# A minibinder against a Corynebacterium substrate-binding protein

A methionine sits at the centre of this site, on a helix of the ABC transporter substrate-binding protein from Corynebacterium stationis. An 88-residue minibinder approaches it with two helices, a strand and a loop. All structures and outcomes here are computed predictions of the interface, and none is measured.

Target sequence: GDEAQAMLDDYEAAAAKVTDSQKDNPPTVSFLRTNKGEFQMYGAESMAGTVAADCGFARPQAQQFTDKAGKDLSAELIAEADADWLFYGVQKGSDSPADTSLWPTLKAVKNTQAIEIDYDSWYMNASLVSANVILDGLKTYVL

Starting binder: MEESIKSWFKNQTEKVVEILGLSPKLKKKLLDLFLLGKIVYVYSKKLGKYYKVILTPLSPPIEIEEAPENFKPDDPKQEFVEDEEENQ

That methionine is target M47, and binder I5, W8, F9 and P57 lie against it. Each mutant is made from, and compared with, the baseline, meaning the best design so far. Changed positions always belong to the binder.

## The second strand and its loop

Changing P to F at position 57 and L to G at position 58 is predicted to strengthen binding. The proline already touches target M47, Y123, N125 and A126. The phenyl ring keeps these and reaches Y42, A48, W122, M124, S130 and I134, while its backbone hydrogen-bonds to Y42. Glycine gives up the leucine's packing on target R33, Y42 and Y123. Filling a largely hydrophobic pocket probably helps, perhaps with flexibility from glycine, but neither change is tested alone. Both enter the baseline.

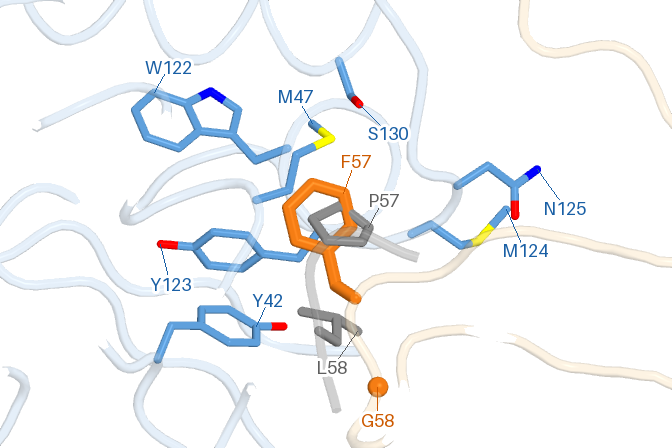
P to F at position 57 and L to G at position 58 near target Y42, M47 and W122, with old side chains gray, new ones orange and target residues blue. Only one of the repeated predictions is pictured each time, with dashes for its possible hydrogen bonds; only those that persist from model to model count as bonds in the text.

L to Q at position 55 is predicted to weaken binding. This strand residue keeps its backbone hydrogen bond to target A126, though binder S59 loses its bond to target A69. A polar side chain may support the strand and loop less well.

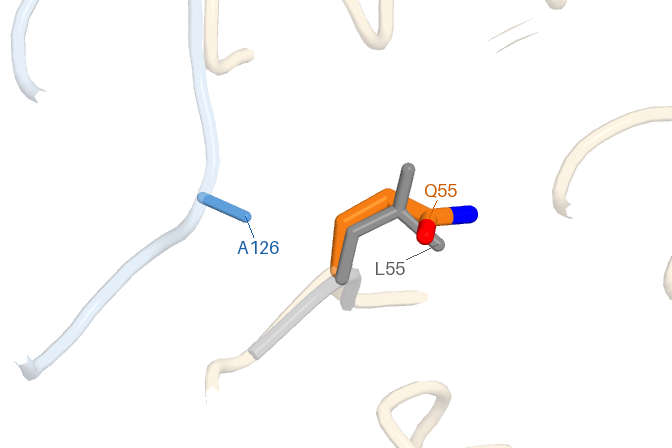
L to Q at position 55, beside target A126.

With I to P at position 54 and L to Y at position 55, predicted binding is much weaker. Position 54 loses its slight touch on target N125, and the backbone bond from 55 to A126 disappears. Proline lacks an amide hydrogen and could distort the strand, although tyrosine may share the blame.

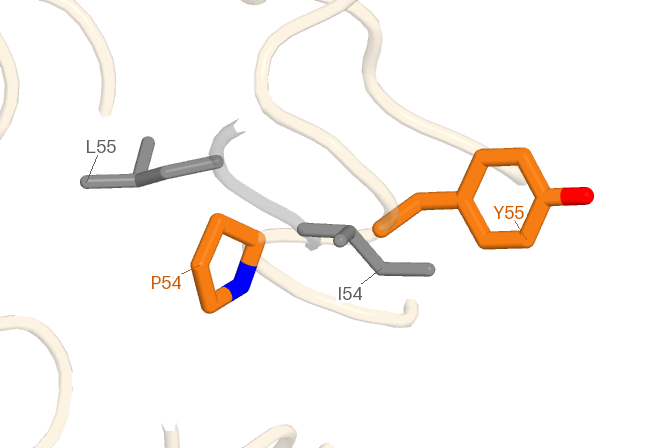
I to P at position 54 and L to Y at position 55, with the old binder laid onto the new pose.

## The helical face

K to S at position 28 leaves predicted binding about the same. Neither side chain makes lasting contact with the target from this spot on helix 2, and the baseline keeps lysine.

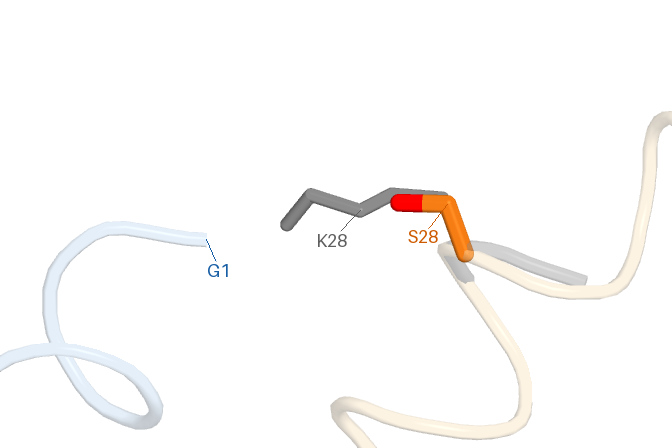
K to S at position 28, with target G1.

Together, D to L at position 32 and F to Y at position 57 are predicted to destabilize the complex greatly. Leucine still lies against target A4 but cannot make the aspartate's hydrogen bond to the G1 backbone. The tyrosine touches only target M47 and A126, leaving the deeper pocket. Either loss could matter.

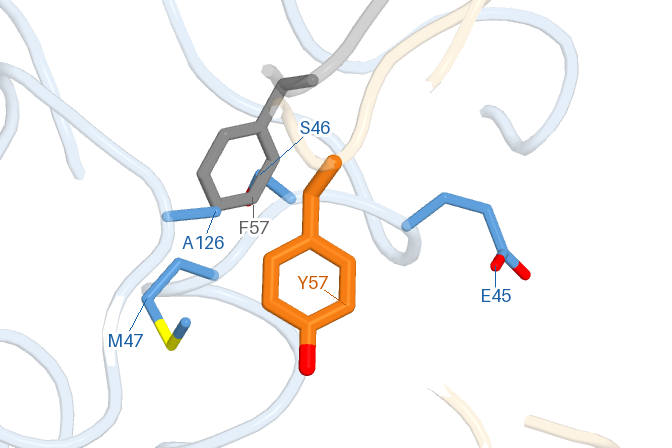
F to Y at position 57 near target E45, S46, M47 and A126, with the old binder laid onto the new pose.

The mutant with F to Q at position 9 and F to Y at position 34 is predicted to bind far more weakly. Its placement is too uncertain for new contacts to be read. In the baseline, F9 covers target M47, A126 and S127, while F34 only grazes the latter two. Making both positions more polar may disturb the interface or the binder's fold.

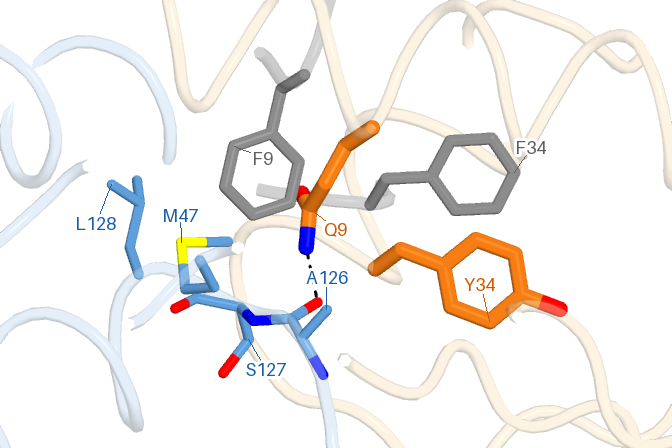
F to Q at position 9 and F to Y at position 34, near target M47, A126, S127 and L128.

S to N at position 4 is predicted to stabilize the complex. Both residues, just ahead of helix 1, only brush target T50 and D54. Elsewhere, binder F57 gains a backbone hydrogen bond to target R33, and binder I5 loses touch with target V51. The local contacts do not explain the gain, which may reflect a small shift in seating. N4 joins the baseline.

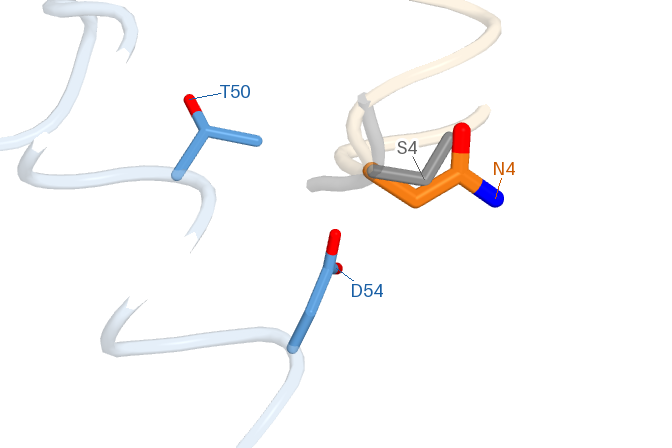
S to N at position 4, beside target T50 and D54.

For K to L at position 6, predicted binding is essentially unchanged. Both rest on target L8, suggesting that lysine's carbon chain already supplies the nonpolar contact. Lysine stays.

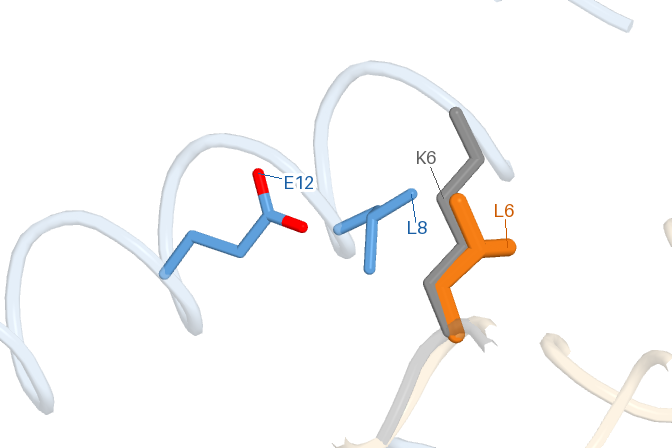
K to L at position 6, near target L8 and E12.

## Around target M47 and A69

Combining L to M at position 55 with F to V at position 57 is predicted to weaken binding. Methionine preserves the backbone bond to target A126 and adds packing there. Valine retains target Y42, M47, Y123 and A126 but loses W122, M124, N125, S130 and I134, along with the backbone bonds at 57. It is probably too short for the pocket, though its effect is not isolated.

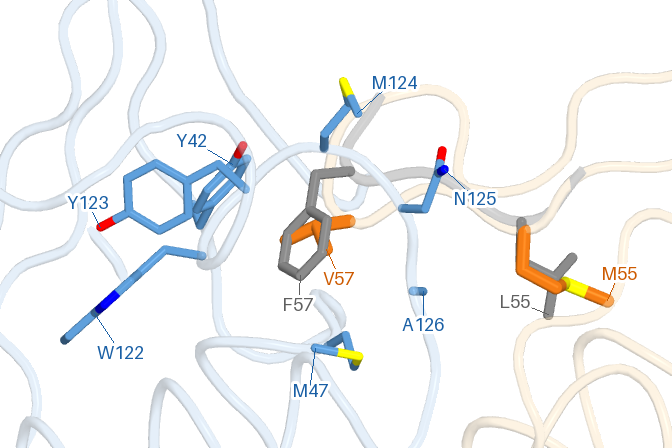
L to M at position 55 and F to V at position 57, with target Y42, M47, W122 and A126.

K to L at position 6 with S to E at position 59 has little effect on predicted binding. Leucine again meets target L8. Serine hydrogen-bonds to the backbones of target A69 and G70, whereas glutamate keeps the A69 bond, lies against K68 and bonds through its backbone to Q40. Binder F57 loses its bonds to target R33 and Y42, so gains and losses may cancel. The baseline stands.

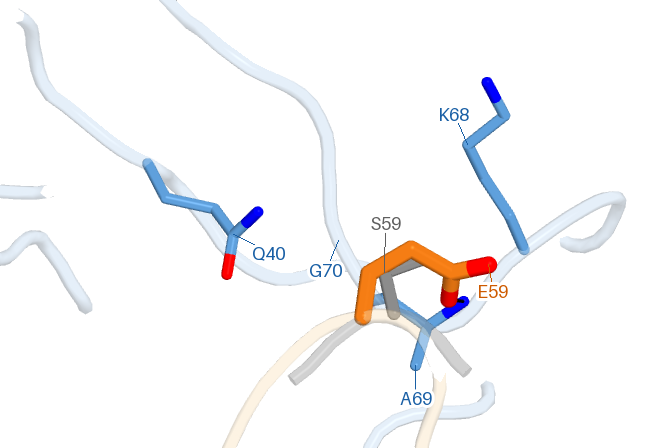
S to E at position 59, among target Q40, K68, A69 and G70.

A large predicted weakening of binding follows F to Y at both positions 9 and 57. Y9 gains a hydrogen bond to the target S127 backbone but loses A126. Y57 occupies much of the pocket this time and bonds to target S130, yet loses W122 and the backbone bonds to R33 and M124. The new bonds may not repay the cost of burying hydroxyls, but the two changes cannot be separated.

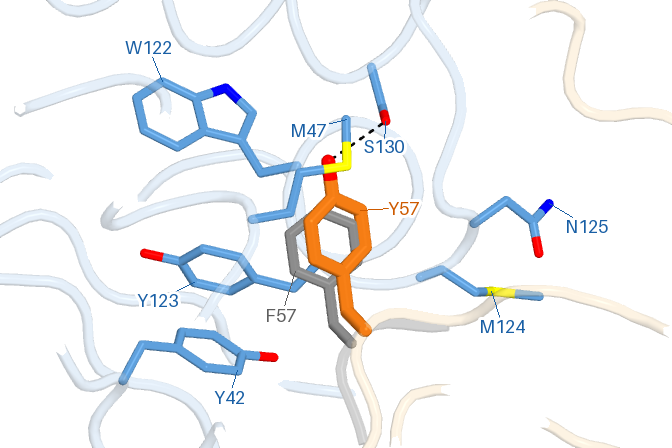
F to Y at position 57, among target Y42, M47, W122 and S130.

## The margins of the interface

F to R at position 34 is predicted to destabilize the complex severely. Either residue only skims target A126 and S127, yet binder F57 loses target W122 and its R33 bond, and binder S59 loses its A69 bond. The ring may brace the binder from within, a role that a charged side chain would fill poorly.

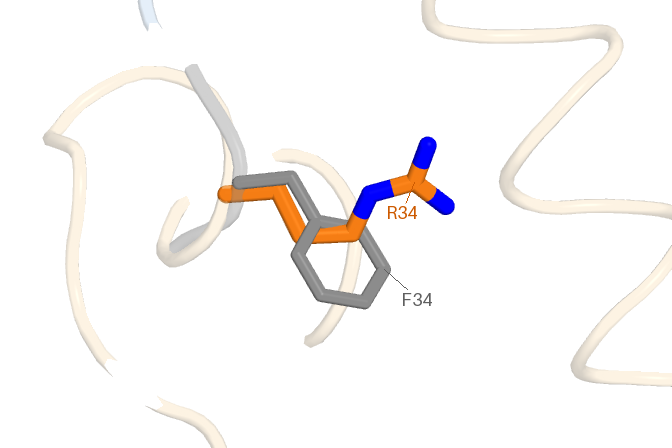
F to R at position 34, with no target residue close enough to be drawn.

Pairing K to R at position 6 with S to E at position 59 is predicted to weaken binding. Arginine keeps target L8 and adds salt bridges to D9 and E12. Glutamate keeps the A69 bond and touches K68, but G70 is lost. Since the same glutamate is tolerated alongside leucine at 6, arginine appears the poorer partner. Its salt bridges may be too exposed to help.

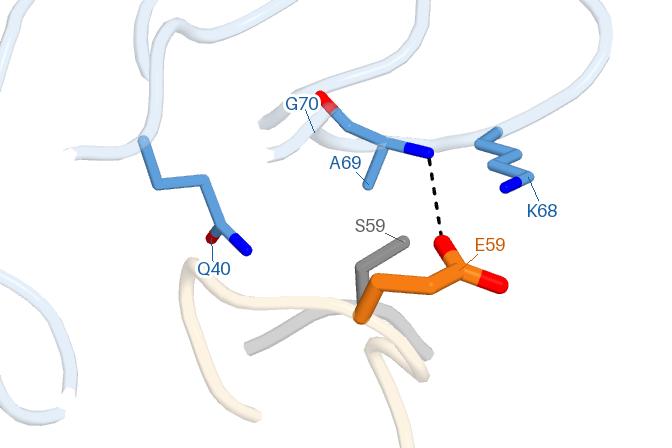
S to E at position 59, with target Q40, K68, A69 and G70.

Predicted binding weakens with S to T at position 59 and P to M at position 61. Methionine rests on target A69, which proline only grazes, but threonine loses the serine's bonds to A69 and G70. Binder F57 also loses its bonds to target R33 and Y42. Branching at 59 or loss of the rigid proline could reshape the loop.

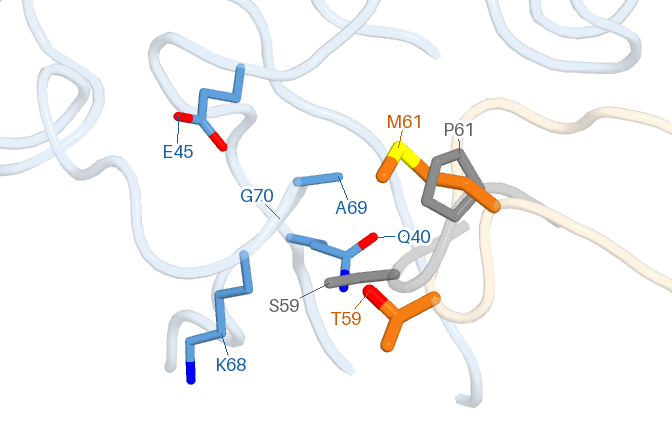
S to T at position 59 and P to M at position 61, near target K68, A69 and G70.

D to K at position 74 makes no appreciable difference to predicted binding. This loop position has no persistent target contact with either charge, and aspartate stays.

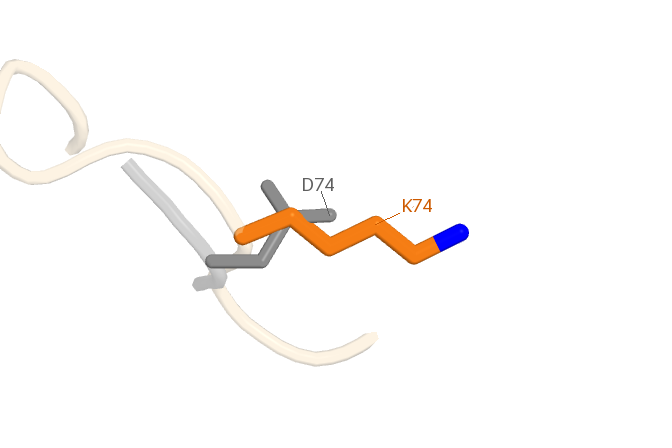
D to K at position 74, with no target residue close enough to be drawn.

L to M at position 35 leaves the predicted stability of the complex about level. Methionine loses target A4 but keeps the packing and backbone bond with L128, so either nonpolar side chain seems adequate. Leucine is retained.

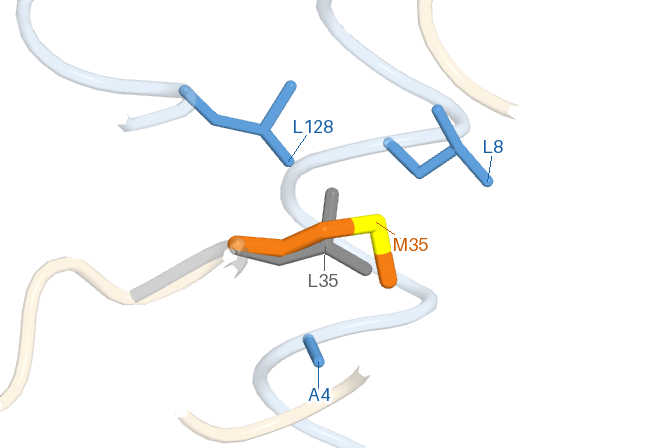
L to M at position 35, near target A4, L8 and L128.

## What the target favors

The best design carries S to N at position 4, P to F at position 57 and L to G at position 58. It is predicted to bind more strongly than the start, with a confidently modelled interface.

Final binder: MEENIKSWFKNQTEKVVEILGLSPKLKKKLLDLFLLGKIVYVYSKKLGKYYKVILTFGSPPIEIEEAPENFKPDDPKQEFVEDEEENQ

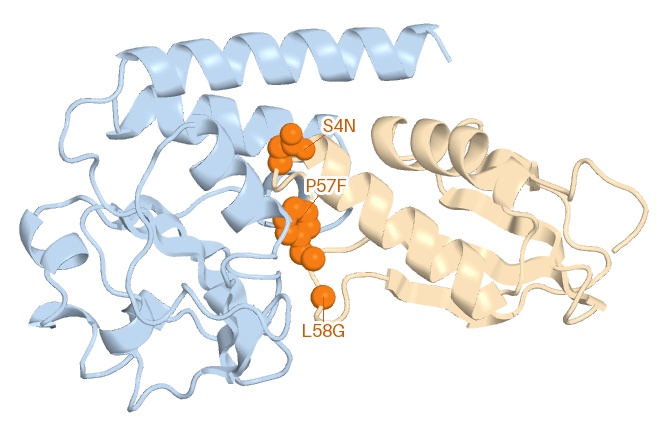
The final complex, with the target pale blue, the binder pale orange and side chains that differ from the start as orange spheres.

The predictions favor phenylalanine at binder position 57, followed by glycine, in the pocket lined by target Y42, M47, W122 and I134. Binder I5, W8 and F9 give nonpolar cover to target M47, although I5 and W8 are never varied. Binder L55 and L35 make backbone bonds to target A126 and L128; leucine is preferred at 55, while 35 also accepts methionine. Asparagine is favored over serine at 4, and phenylalanine is worth keeping at 34 despite its slight contact. Serine at 59 suits the target backbone at A69 and G70, and positions 28 and 74 tolerate the changes tried.

The predictions argue against glutamine at 55 and arginine at 34. On evidence from paired changes only, they also discourage proline at 54, arginine at 6, polar replacements at 9, and tyrosine or valine at 57.